# Designing a minibinder against a histidine kinase/HSP90-like ATPase domain

The surface covered by this binder is built mostly from helices, with loop residues along one edge, and it mixes hydrophobic side chains with acidic and basic ones. It belongs to a histidine kinase/HSP90-like ATPase domain-containing protein from Streptosporangiaceae.

Target sequence: MTGILLSLEFDQNAITHVRHLVQRAAHAAGLIGAALEDYVLAVHEAVTNAVKYGLGPRSIAIWEESGQFCCEVRDSGPGIPYHTLISDELAEHTPLGGRGLWLMRRLTHTTIQTSSTGTTVRLAAPLP

Starting binder, 63 residues: RPLDFDDPEMIRRARRFLSDNGVSPAEQAAAVEAMRKLANGEPLASERELRTAYRRYRYFQYQ

Predicted structure:
């Protein structure tokens, strides 16, 4: 994958580390303030979903493309039904509708591909 | 299951997390209260307060 800024595998022990890496990379690319905070939160939801609902190996890749800051979160599990991802217990109890997948789509340009061999979530935000 | 912010150990862990993330001791009580409201489905004063509490909750939950 030409142009990759960062690529690594992760597990539940690395969630905070991944968040810090994403934050640093997004900030270096020019996201600041609320845009940076929103993007990092959206990616955190994808990463935690991969840990909670997916199986290993799990990976994240980060790149820039066509004026967008992009990342892709993959897991290797049997796939997670879409309705299961949107029924995150905390998300159901918040005034903003607080579901991880729904939040990702609200805060970023999100595409999701899920199958019996895993889930891939791509999150993009415009660079200034 | 929502995190229990009436548990003293949970509160201590949350305050340590907030301190590590640059939240002053003077502000930590309000931050924990906001996270408790979020966990219990109670409304928060503004969309900004809600987003901040949600972010802190989710990061703390998976630290």

All structures and outcomes here are computed, with each substitution's effect inferred from a predicted interface rather than measured.

The starting binder meets the target through its third helix. Binder R51 and R55 form salt bridges with target D38 and E37, respectively, and binder R58 forms one with target E45. Three binder tyrosines also lie against the target: Y54 on L41, E45 and L103, Y59 on R19, L41 and H44, and Y62 on I15 and T48.

Substitutions always refer to the binder. Each mutant is made from, and compared with, the best design so far, called the reference.

## 1. E47W+Y59Q+Y62H

The sequence containing E47W+Y59Q+Y62H is predicted to bind the target far more loosely. All three sites lie in helix 3. E47 has no steady contact in the reference, whereas Y59 and Y62 both rest on the target. The mutant cannot be placed with confidence. Replacing two tyrosines with smaller polar residues is a plausible cause, but the three effects cannot be separated.

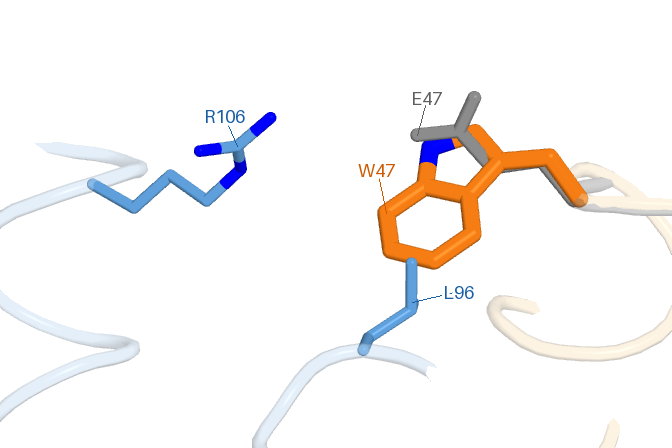
E47W laid onto the reference pose near target L96 and R106, with the old side chain in gray, the new one in orange and target residues in blue. Throughout, dashed lines are the polar contacts of just the one model drawn; the discussion ignores those that don't recur across predictions.

## 2. Y62L

With Y62L in place, the binder is expected to bind much worse. The tyrosine lies against target I15 and T48, and with leucine no reliable pose emerges. Leucine is hydrophobic but lacks the flat ring and hydroxyl, which suggests that hydrophobicity alone is insufficient here.

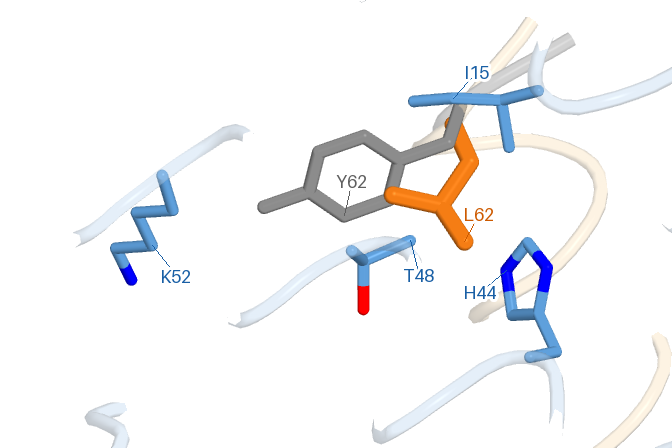
Y62L laid onto the reference pose, with target I15, H44, T48 and K52.

## 3. L50P+Y57H+Y62I

For L50P+Y57H+Y62I, the computed call is far worse. In the reference, L50 only grazes target P95 and Y57 has no steady partner. The mutant has no dependable pose. It again removes Y62, and it puts proline, which cannot donate a backbone hydrogen bond, inside helix 3. Either change could be responsible.

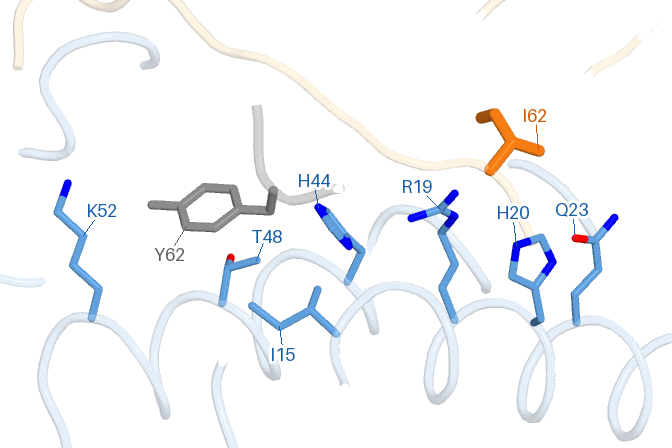
Y62I laid onto the reference pose, with target I15, R19, H20, Q23, H44, T48 and K52.

## 4. Y57W

Y57W lowers predicted affinity relative to the reference. The larger ring reaches target loop residue L96, where tyrosine has no steady contact, and binder Y62 gains a backbone hydrogen bond to target T16. These gains do not explain the decline: a new contact is not automatically an improvement.

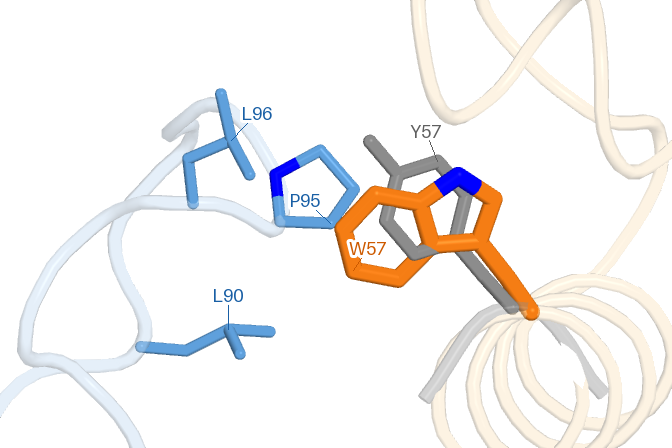
Y57W beside target L90, P95 and L96.

## 5. R55S

Between the reference and R55S, the better predicted binder is the reference. This helix 3 arginine pairs its charged tip with target E37 and also rests against target L41. Serine loses the salt bridge and only brushes L41, so the position appears to benefit from length, positive charge or both.

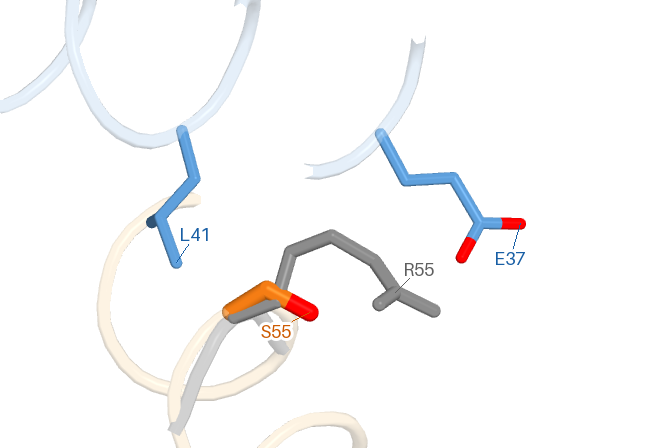
R55S beside target E37 and L41.

## 6. L50W+R58K+Y62F

Introducing L50W+R58K+Y62F is expected to lower binding sharply. In the reference, R58 has a salt bridge to target E45 and a backbone hydrogen bond with target H44. The mutant's placement is too uncertain to show what survives. Phenylalanine keeps the ring of Y62, but with two other changes present, we cannot conclude that the missing hydroxyl is the cause.

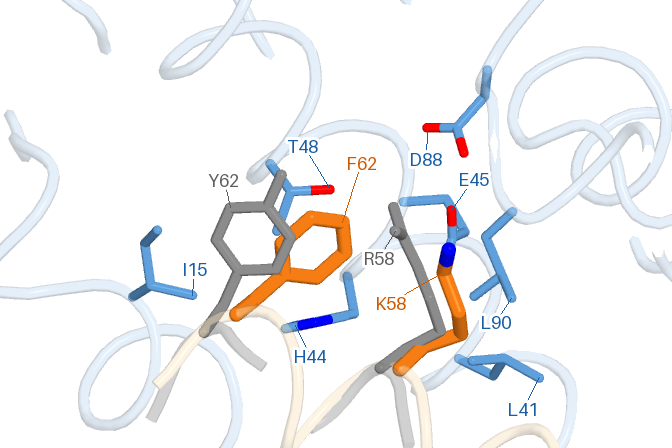
Y62F and R58K laid onto the reference pose, with target I15, L41, H44, E45, T48, D88 and L90.

## 7. Y62R

The Y62R sequence binds far more loosely in the prediction, and no trustworthy pose is found. A flexible, charged chain is presumably a poor substitute for a ring against target I15 and T48. Two chemically different single substitutions now point to the importance of this tyrosine.

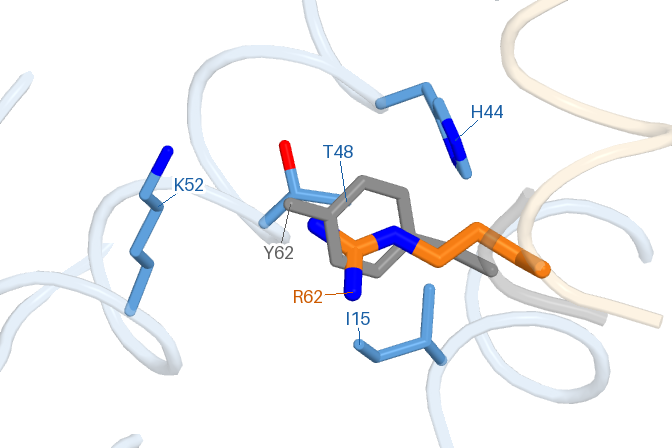
Y62R with target I15, H44, T48 and K52.

## 8. R1M+P2R+Y59F

With R1M+P2R+Y59F, the modelled binder plausibly binds worse. The first two positions sit in a loop, without steady target contacts before or after. F59 keeps the packing against target R19, L41 and H44 and adds V40, but it cannot make tyrosine's hydrogen bond to the L41 backbone. That loss may outweigh the gains, which include binder R51 reaching target L107, although the loop substitutions could also contribute.

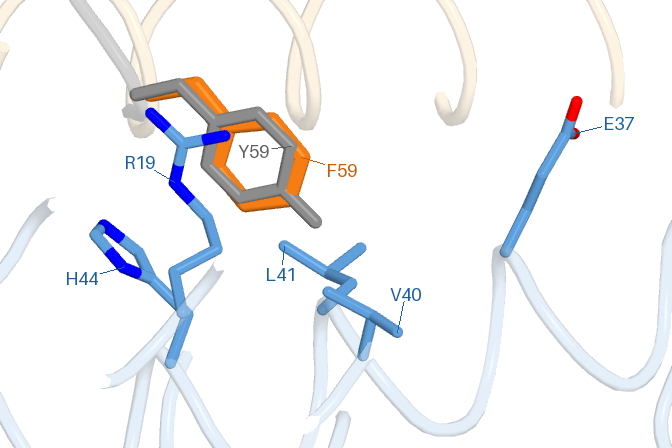
Y59F among target R19, E37, V40, L41 and H44.

## 9. Y59S

The prediction for Y59S is far worse. Serine has a hydroxyl, but it is probably too short to reach the target L41 backbone, and it offers no ring to R19, L41 and H44. The mutant yields no reliable pose. Taken with mutant 8, this suggests that the ring provides the main support and the hydroxyl adds to it.

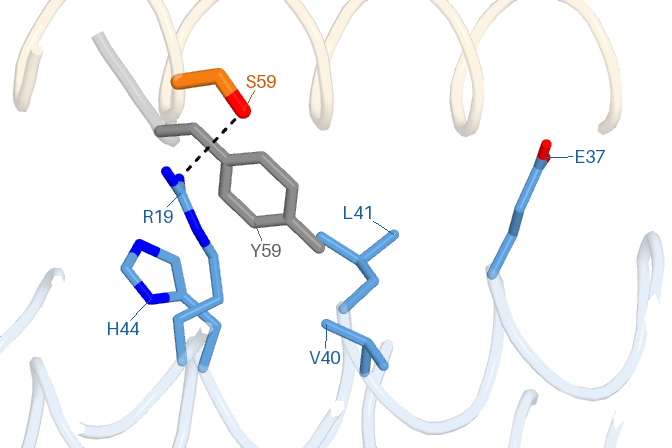
Y59S among target R19, E37, V40, L41 and H44.

## 10. P2R+L50F+R51L

P2R+L50F+R51L greatly decreases predicted affinity. In the reference, P2 has no steady contact, L50 skims target P95, and R51 pairs with target D38 while sitting near the like charge of target R106. Leucine removes both the attraction and the repulsion. Without a credible pose, we cannot assign the decline to any one substitution.

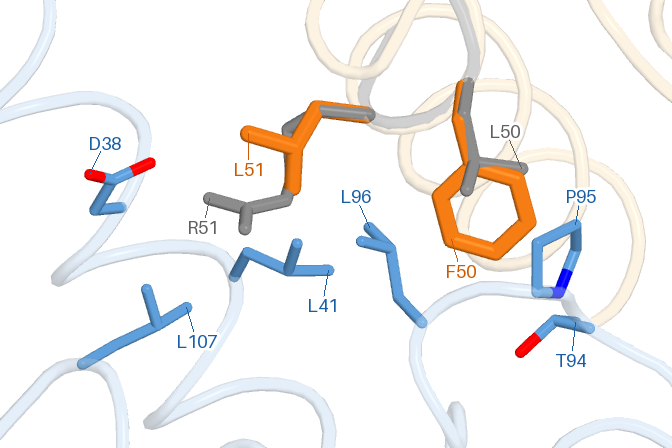
R51L and L50F laid onto the reference pose, with target D38, L41, T94, P95, L96 and L107.

## 11. L38Y+R51Q+Y62A

Of the reference and L38Y+R51Q+Y62A, the prediction favors the reference by a wide margin. Binder L38, in helix 2, has no steady contact beforehand. Glutamine cannot keep the salt bridge to target D38, and alanine removes the ring at 62. No dependable pose results. Losing Y62 could suffice, so we learn little about the other sites.

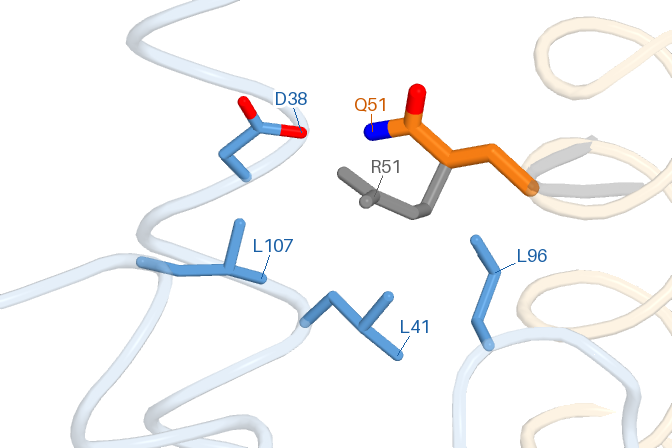
R51Q laid onto the reference pose, with target D38, L41, L96 and L107.

## 12. R1L+L38M+R58S

Introducing R1L+L38M+R58S leaves predicted binding about the same. Position 1 still has no steady contact, while M38 reaches target L96. S58 gives up the salt bridge but hydrogen bonds to target H44 and E45, and binder R51 and Y62 gain contacts. The charge at 58 therefore seems dispensable in this combination, though gains elsewhere may mask a cost. The reference stays unchanged.

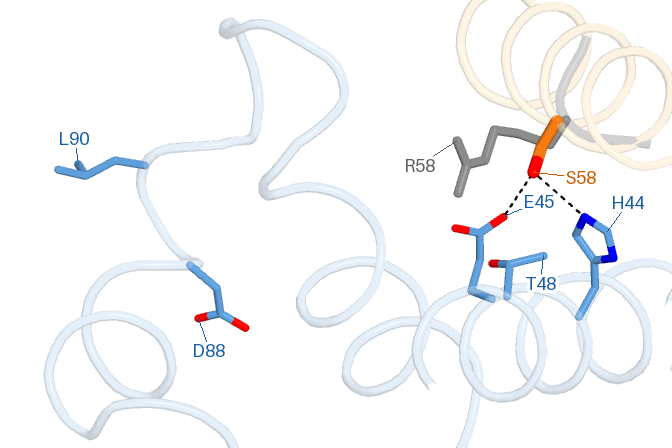
R58S with target H44, E45, T48, D88 and L90.

## 13. Y54I

The sequence containing Y54I is modelled as binding far more loosely. This helix 3 tyrosine spans target L41, E45 and L103 and hydrogen bonds to E45. Isoleucine keeps none of these contacts, resting instead on target P95 as the pose shifts. The long ring and its polar tip appear to hold the helix in position.

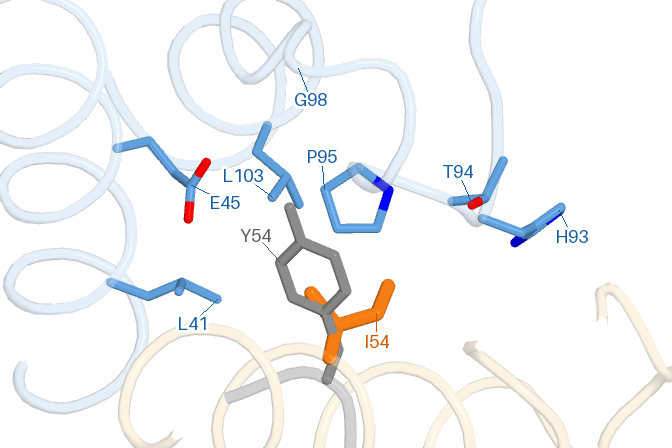
Y54I with target L41, E45, H93, T94, P95, G98 and L103.

## 14. L50F

With L50F alone, the binder is expected to bind better. Where leucine only grazes target P95, phenylalanine lies against target R99, and binder Y62 gains a backbone hydrogen bond to target T16. Aromatic rings pack well against arginine, which is the likelier explanation, since the T16 bond also appears in poorer mutants. L50F is carried forward, even though it is part of mutant 10, and this design becomes the reference.

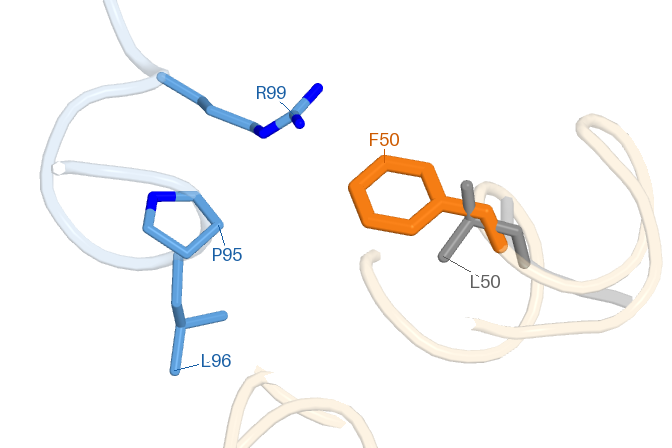
L50F beside target P95, L96 and R99.

## 15. R58K

For R58K, the computed call is worse. In the new reference, R58 also hydrogen bonds to target T48. Lysine keeps the H44 and E45 interactions but loses that bond and brings its charge near target K52. Since serine is tolerated in mutant 12, the issue may be where lysine places its polar tip, more than a strict need for arginine.

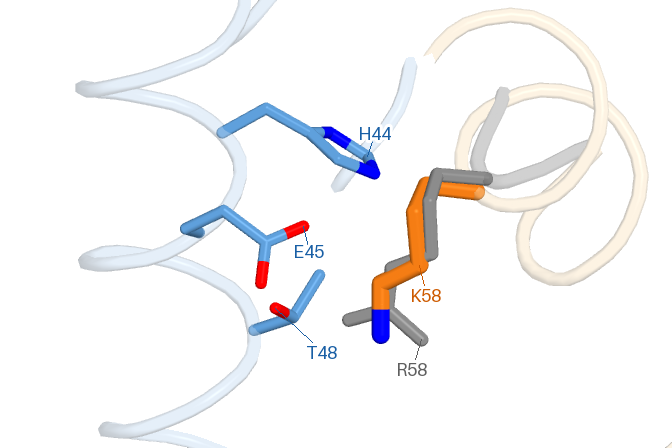
R58K with target H44, E45 and T48.

## 16. E49A+R51L+Q63E

E49A+R51L+Q63E increases predicted affinity relative to the reference. Position 49, in helix 3, has no steady contact either way. L51 gives up the salt bridge to target D38 and packs against target L107, while binder R48 takes over the pairing with D38. At the binder's C terminus, E63 forms a salt bridge with target R19, where glutamine only brushes T16.

Both the hydrophobic contact and the new charge pairs are plausible contributors, but none is isolated. Mutant 10 also contains L50F and R51L, so the surrounding sequence evidently matters. All three substitutions enter the reference.

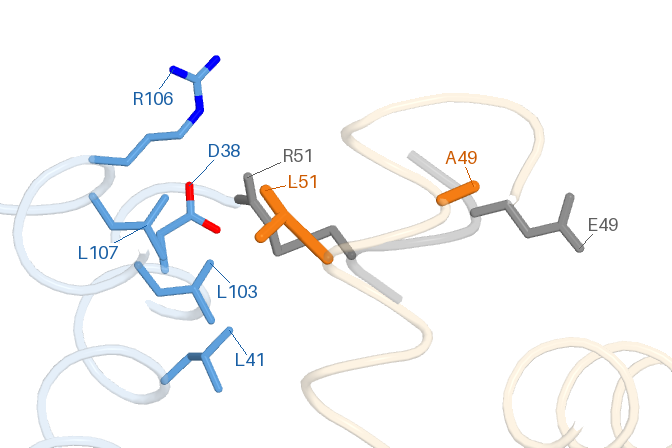
R51L and E49A with target D38, L41, L103, R106 and L107.

## 17. N40R+R56F+F60I

Between the reference and N40R+R56F+F60I, the reference is by far the better predicted binder. Binder N40 in helix 2, and R56 and F60 in helix 3, have no steady target contacts, yet the mutant cannot be placed reliably. The contacts do not explain this, and an effect on the binder's own fold is one possibility.

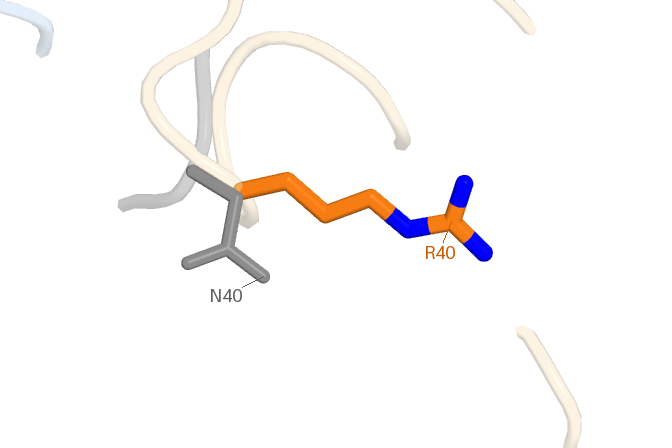
N40R, with no target residue close enough to be drawn.

## 18. P2R+E9A+R58K

Introducing P2R+E9A+R58K is expected to lower binding. Neither position 2 in the loop nor position 9 in helix 1 makes a steady target contact, before or after. K58 again loses the hydrogen bond to target T48 and approaches target K52, and binder Y62 loses its packing against target H44. The resemblance to mutant 15 points toward the lysine.

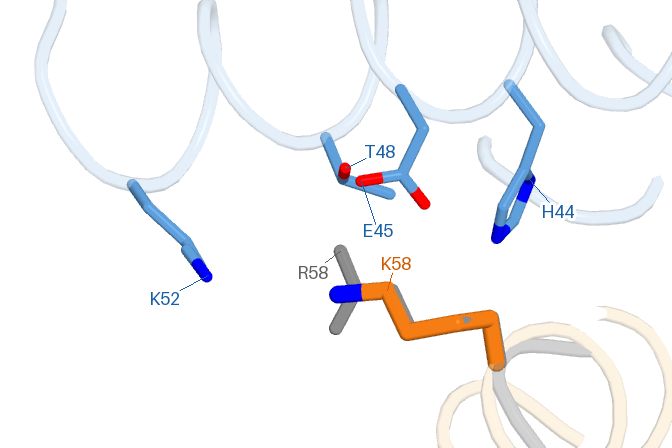
R58K with target H44, E45, T48 and K52.

## 19. R58K

On the current reference, the sequence containing R58K alone is predicted to bind more loosely. The salt bridge to target E45 survives, but the T48 hydrogen bond is lost again. Binder Y54 also loses contact with target R99, and binder Y62 with target H44. No close approach to target K52 appears this time, so repulsion cannot be the whole explanation.

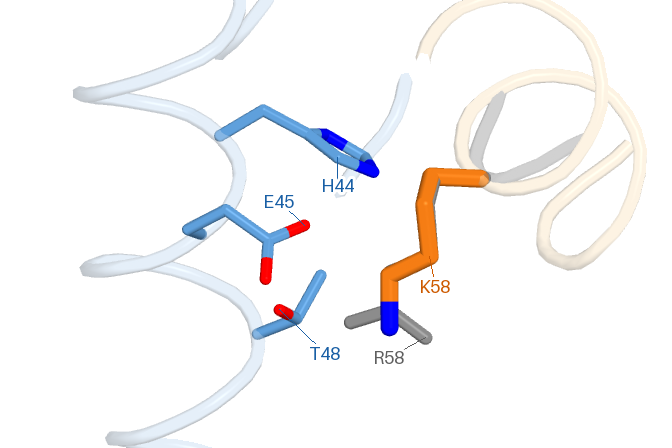
R58K beside target H44, E45 and T48.

## What this target wants from a binder

The best design is mutant 16, which carries E49A+L50F+R51L+Q63E relative to the start. It is predicted to bind better than the starting binder, and its interface is modelled with confidence.

Final sequence: RPLDFDDPEMIRRARRFLSDNGVSPAEQAAAVEAMRKLANGEPLASERAFLTAYRRYRYFQYE

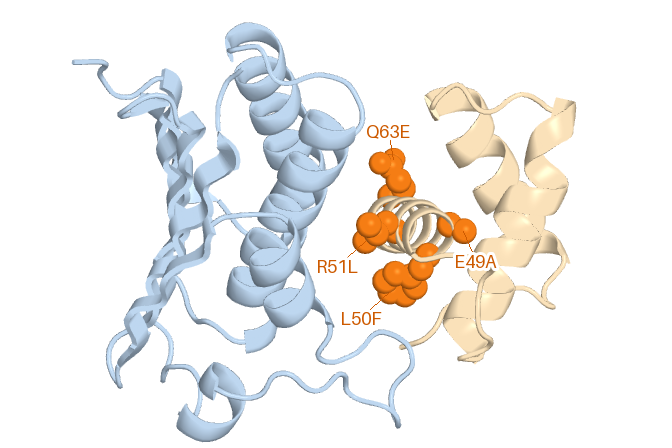
The final complex, with the target in pale blue, the binder in pale orange and the side chains that differ from the start as orange spheres.

The predictions favor a helix carrying three tyrosines. Binder Y54 covers target L41, L96, R99 and L103 and hydrogen bonds to E45. Binder Y59 lies against target R19, L41 and H44, with a hydrogen bond to the L41 backbone. Binder Y62 rests on target I15, H44 and T48, and every mutant that replaces it fares far worse.

Around these rings, the predictions favor phenylalanine at binder position 50, against target R99, and arginine at 55, against target E37 and L41. At 58, arginine reaches target H44, E45 and T48 and is preferred to lysine, while serine is tolerated in one combination. Leucine at 51, against target L107, and glutamate at 63, against target R19, are supported only together with alanine at 49. In the final model, binder R48 pairs with target D38 and binder E47 with target R106.

The predictions argue against replacing the three tyrosines, shortening R55 to serine, putting lysine at 58 or enlarging Y57 to tryptophan. They also advise against assuming that a residue is free to change because it makes no target contact.